Q: The target is deoxynucleotide monophosphate kinase, with this sequence: MDREQMIIGLYSPAPQSGKSEVARELGKYGFVRKGFADALKAMIRPLLAAFGFAEVVIEKLVATGDGKETHLDAIGATPRYLMQTIGSDWGRQTINPDLWIKAVLNDARPDMLVIDDVRFPNEYDAIRAEGGQVWKVFRPGRAPTNQHPSEGLLEDREFDEVIVNDGSLFTLATKVRNALTGPF

The binder is a 122-residue nanobody that starts as: QVQLQESGGGLVQAGGSLRLSCAASGNIHIDDVVGWYRQAPGKERELVAGIVGEDDLYYADSVKGRFTISRDNAKNTVYLQMNSLKPEDTAVYYCAVFDGIDYGDEGDELYWGQGTQVTVSS

Where do the two meet?

A: The site includes a helical stretch of the target from R80 to Q93, the charged residues K41 and K68, loops at S12 to Q16 and D117 to F120, and the segment from N146 to L153. All three nanobody CDRs and some framework residues take part. Numbering runs sequentially along each chain, without an antibody scheme. Every structure and binding outcome here is computed, not measured.

Q: Each trial makes swaps in the working design, meaning the best one so far. What does E106D in CDR3 do?

A: It gives a better predicted binder and becomes the working design. The glutamate grazes target Q16 and T64, while the shorter aspartate keeps the charge and grazes P15. So light a contact explains little. The benefit may come from nearby adjustments: binder G100 gains a backbone hydrogen bond to target R92, and binder I101 settles against target S88.

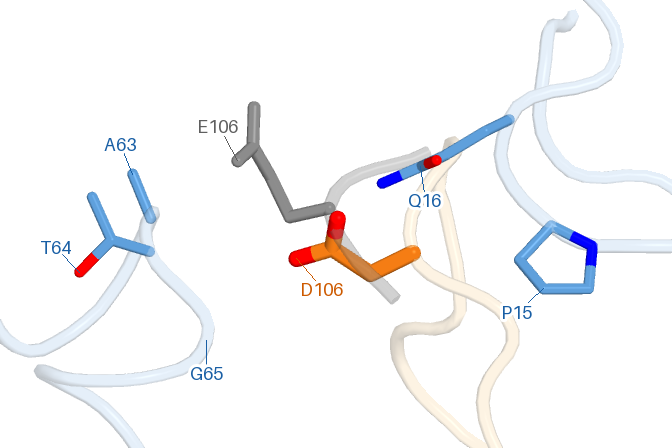
E106D near target P15, Q16 and T64, with the old side chain gray, the new one orange and target residues blue. Throughout, dashed lines are the polar contacts of just the one model drawn; the text counts only contacts that most of the models share.

Q: What about G35T/Y103G, in CDR1 and CDR3?

A: The predicted effect is strongly negative, and the pair is dropped. Binder Y103 lies against target D117 and R119, hydrogen-bonding to the D117 backbone and to E123, whereas binder G35 only brushes target P149. The variant cannot be placed reliably. Losing the tyrosine is a plausible cause, but the added threonine could also contribute.

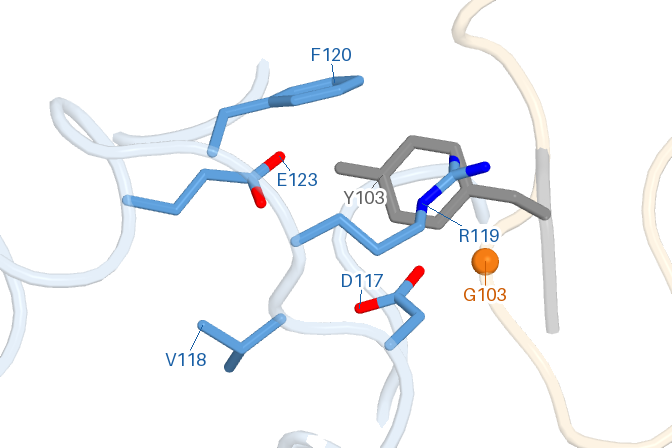
Y103G beside target D117, R119, F120 and E123.

Q: How does F98G in CDR3 fare?

A: It is expected to hurt badly. The phenylalanine rests on target H148 and P149, and with glycine no dependable complex emerges. Removing the ring probably leaves that surface uncovered and loosens the loop. F98 stays.

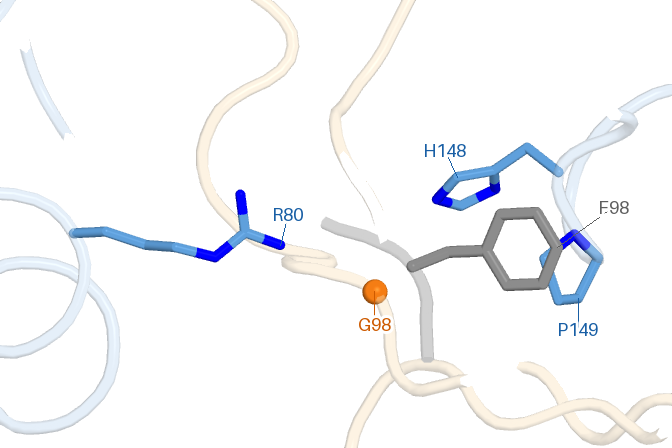
F98G with target R80, H148 and P149.

Q: And F98M?

A: This is a poorer predicted binder, though the drop is smaller than with glycine. Methionine still reaches target H148 but loses P149. A flexible hydrophobic chain seems to be only a partial substitute for a flat ring, so it is not kept.

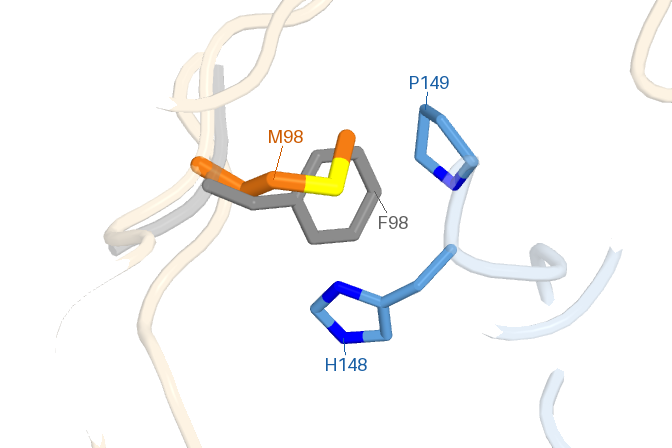
F98M next to target H148 and P149.

Q: What happens with F98Y?

A: It is computed to be very unfavorable and is set aside. Tyrosine meets target H148 and P149 just as phenylalanine does, so those contacts do not explain the drop. Further along CDR3, however, G100 loses its bond to target R92, I101 leaves target S88, and Y103 loses its bond to target E123. Accommodating the extra hydroxyl may disturb the loop.

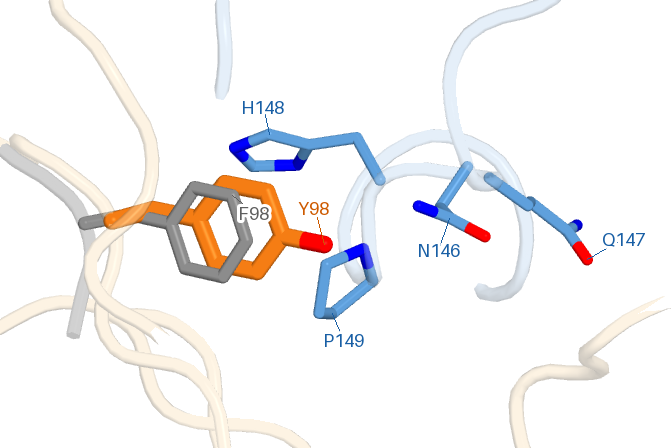
F98Y alongside target N146, Q147, H148 and P149.

Q: What does I101F do in the same loop?

A: It is expected to hurt considerably. Isoleucine nestles against target L40, Q84, G87 and S88. Phenylalanine keeps L40 and reaches A37 but gives up the others, and the nanobody shifts on the target. The space probably suits a compact, branched side chain better than a long, rigid one. I101 remains.

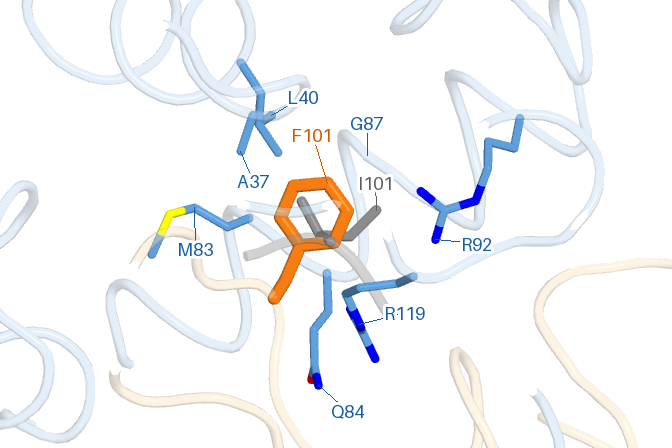
I101F among target A37, L40, M83, Q84 and G87.

Q: How about D56V/D105Q, in CDR2 and CDR3?

A: The pair makes a much poorer predicted binder and is discarded. Binder D56 touches target L153, while valine finds no lasting partner. Binder D105 hydrogen-bonds to target S20 and the backbones of Q16 and K19, while glutamine merely skims K19 and its surroundings. The binding orientation moves too. A carboxylate should suit backbone amides near a lysine, but neither swap is tested alone.

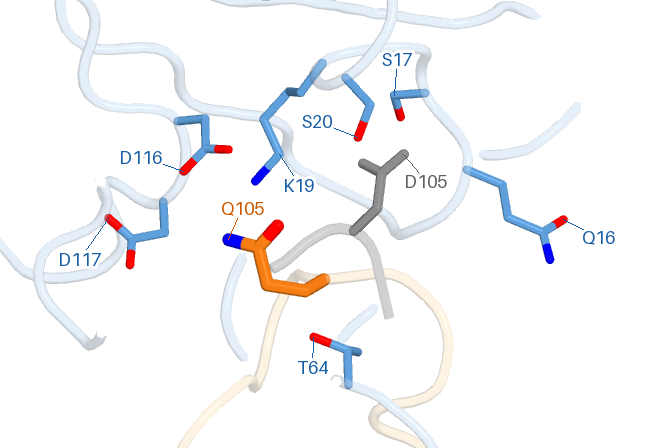
D105Q near target Q16, S17, K19 and S20.

Q: What comes of H29Y/G104L, in CDR1 and CDR3?

A: The predicted effect is heavily negative, so neither is carried forward. Tyrosine preserves the histidine's contacts with target Y81, Q84, T85 and D89, including the hydrogen bond to D89. Binder G104 grazes target K19, while leucine brushes K41, D116 and D117. Neighboring CDR3 residues lose links to target R80, S88 and R92. That hints at leucine crowding the loop, though the two effects cannot be separated.

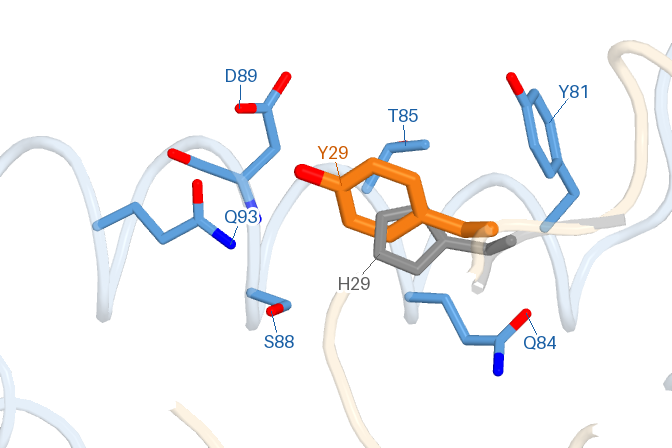
H29Y against target Y81, Q84, T85 and D89.

Q: And Y103W/D106P, both in CDR3?

A: Together they are computed to be highly unfavorable and are left out. The model finds no trustworthy arrangement for this variant. Tryptophan is bulkier and lacks the hydroxyl of binder Y103, which bonds to target D117 and E123. Proline replaces an aspartate that only skims target P15, but it also constrains the backbone. Either could be responsible.

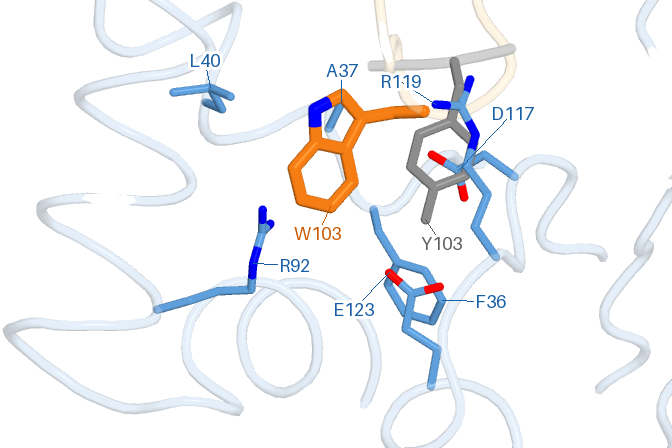
Y103W with target D117, R119 and E123.

Q: What does Y103R do on its own?

A: It is expected to hurt. Arginine forms a salt bridge with target E123 and lies along R119 and F120, but it loses the bond to the D117 backbone and brings a positive charge close to R119. That repulsion may offset the new bridge. The neutral tyrosine, able to both pack and hydrogen-bond, is retained.

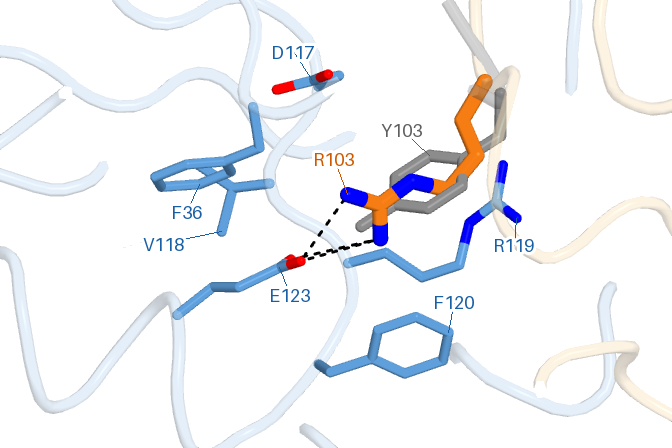
Y103R beside target D117, R119, F120 and E123.

Q: How does H29V/D102Y, in CDR1 and CDR3, turn out?

A: It is a far poorer predicted binder, and the working design stands. Valine cannot reproduce the histidine's hydrogen bond to target D89, and tyrosine cannot replace the aspartate's salt bridges to target K41 and K68. No credible binding geometry results, so the separate cost of each swap is unknown.

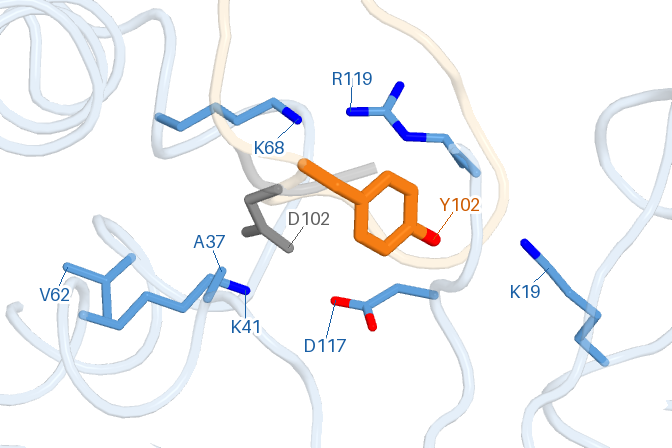
D102Y near target A37, K41 and K68.

Q: What about D102S alone?

A: The predicted effect is negative. Serine gives up the salt bridges to target K41 and K68 and touches R119 instead. A small polar group apparently cannot replace a negative charge facing these lysines, so D102 stays.

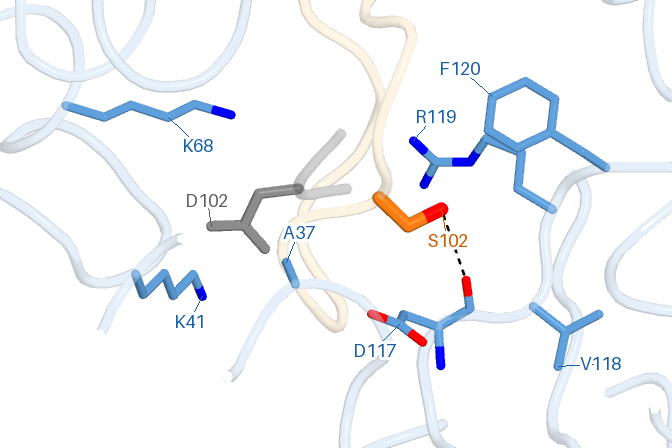
D102S with target K41, K68 and R119.

Q: What does D32L in CDR1 do?

A: It is computed to be strongly unfavorable and is not adopted. The aspartate hydrogen-bonds to target S88 and forms a salt bridge with R92. Leucine has a similar shape but can do neither, and the complex is no longer predicted with confidence. This spot appears to need the polar chemistry.

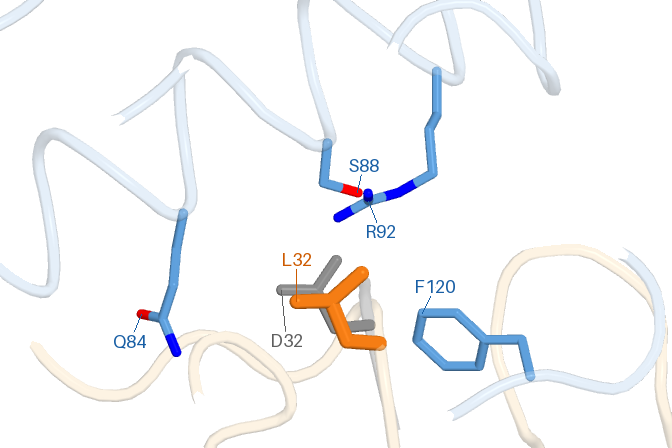
D32L facing target Q84, S88 and R92.

Q: And V52G in CDR2?

A: It is expected to hurt greatly. Valine sits among target F120, P149, S150 and L153, a largely nonpolar patch. With glycine the nanobody has no reliable placement, probably because the swap leaves a gap in that cluster. V52 is kept.

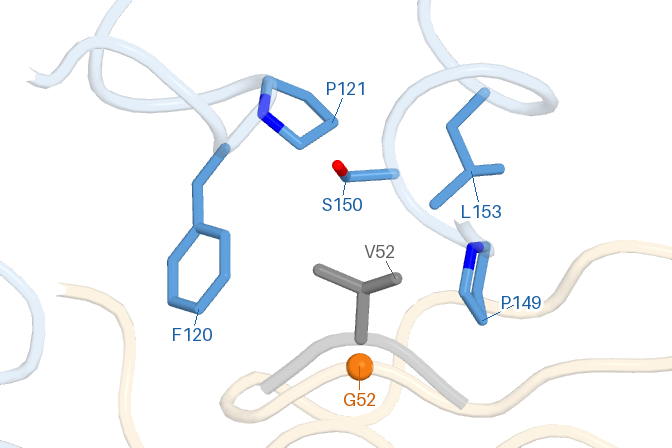
V52G, overlaid on the earlier design's pose, with target F120, P149, S150 and L153.

Q: How does V34L/D108N, in CDR1 and CDR3, compare?

A: It is a poorer predicted binder and goes no further. Leucine skims target P149 just as valine does. Binder D108 grazes target P15, whereas asparagine rests on H148. Meanwhile, the backbone bond from binder G100 moves from target R92 to R119. These exchanges do not clearly explain the loss or assign it to either swap.

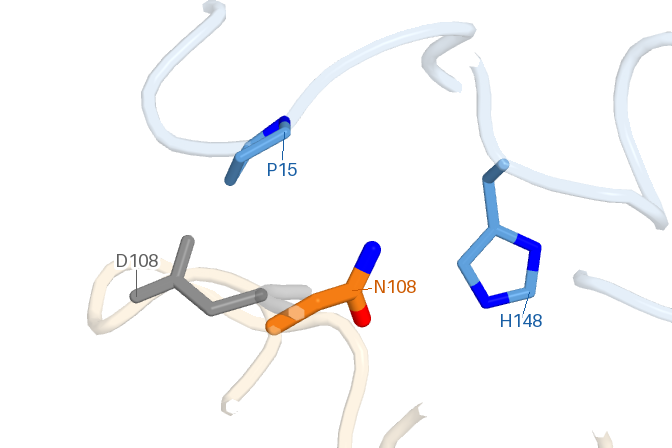
D108N with target P15 and H148.

Q: What about G107H/E109P in CDR3?

A: The predicted effect is positive, and both enter the working design. Binder G107 only brushes target P15 and R119, while histidine lies against A14 and P15 and hydrogen-bonds to the S12 backbone. Proline gives up the glutamate's hydrogen bond to target N146 and just grazes that residue. Histidine may fill unused space and proline may stiffen the loop, but the credit belongs to the pair.

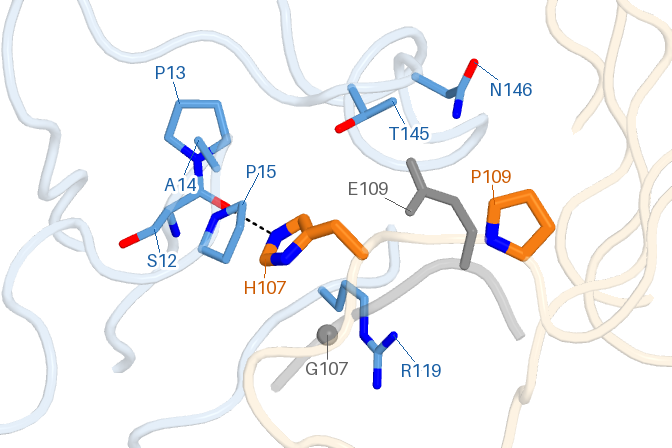
G107H/E109P near target S12, A14, P15 and N146.

Q: What happens with Y58S in CDR2?

A: It is computed to be unfavorable. Tyrosine covers target G152 and L153. Serine keeps L153 and adds a hydrogen bond to the P149 backbone, but loses G152. The ring's broader coverage seems worth more than the new bond, and Y58 remains.

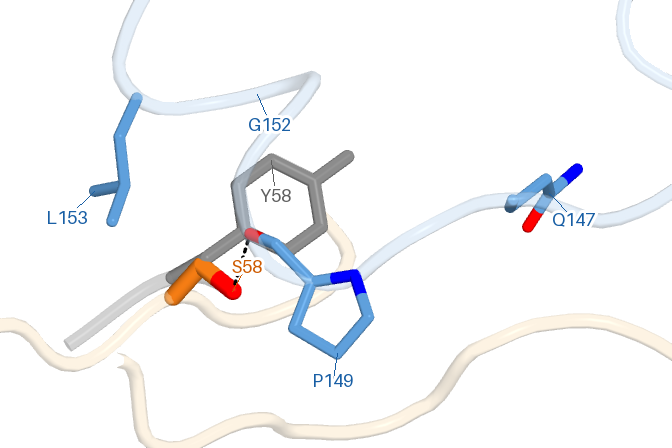
Y58S beside target P149, G152 and L153.

Q: And G53Y, also in CDR2?

A: It is expected to help and joins the working design. Glycine has no consistent contact, whereas tyrosine lies against target R92, F120 and N122. An aromatic ring suits both arginine and phenylalanine neighbors, and it probably extends the patch already covered by binder V52. The gain comes even though binder G100 loses its backbone bond to target R92.

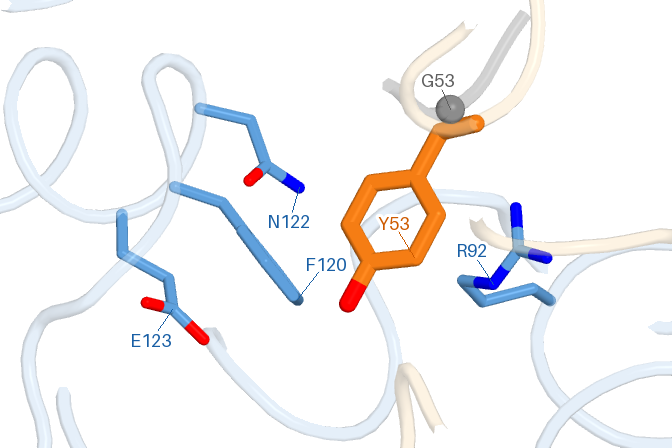
G53Y with target R92, F120 and N122.

Q: Which design is best overall?

A: The one carrying G53Y/E106D/G107H/E109P. It is a far better predicted binder than the start, with a confidently modelled interface. Its sequence is: QVQLQESGGGLVQAGGSLRLSCAASGNIHIDDVVGWYRQAPGKERELVAGIVYEDDLYYADSVKGRFTISRDNAKNTVYLQMNSLKPEDTAVYYCAVFDGIDYGDDHDPLYWGQGTQVTVSS

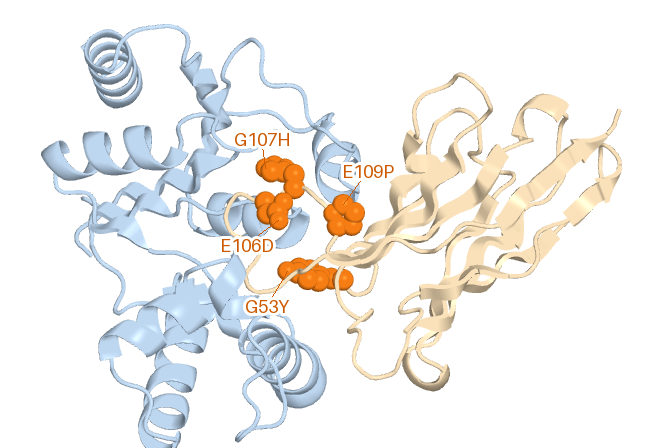
The whole final complex, with the target pale blue, the binder pale orange and side chains that differ from the start as orange spheres.

Q: What does this target want from a binder?

A: The predictions favor hydrophobic and aromatic cover over target F120 and H148 to L153, supplied by binder V52, Y58 and F98, with Y53 extending it toward target R92. They favor compact isoleucine at binder position 101 and tyrosine at 103, which lies along target R119 while bonding to D117 and E123.

They also favor acids facing the target's basic residues: binder D32 at target R92, and binder D102 at target K41 and K68. Binder D105 near target K19 and binder H29 at target D89 fit the polar surface too, although neither is changed alone. Near target P15, the preferred CDR3 carries D106 and H107, the latter introduced together with P109.

The predictions argue against shrinking the hydrophobic anchors, neutralizing D32 or D102, or placing a positive charge beside target R119. Even modest enlargement at binder positions 98 and 101 is computed to be costly. Added bulk looks most promising where a glycine faces uncovered target surface, as at position 53, but the unfavorable pairs involving G35 and G104 caution against treating every glycine as an opening.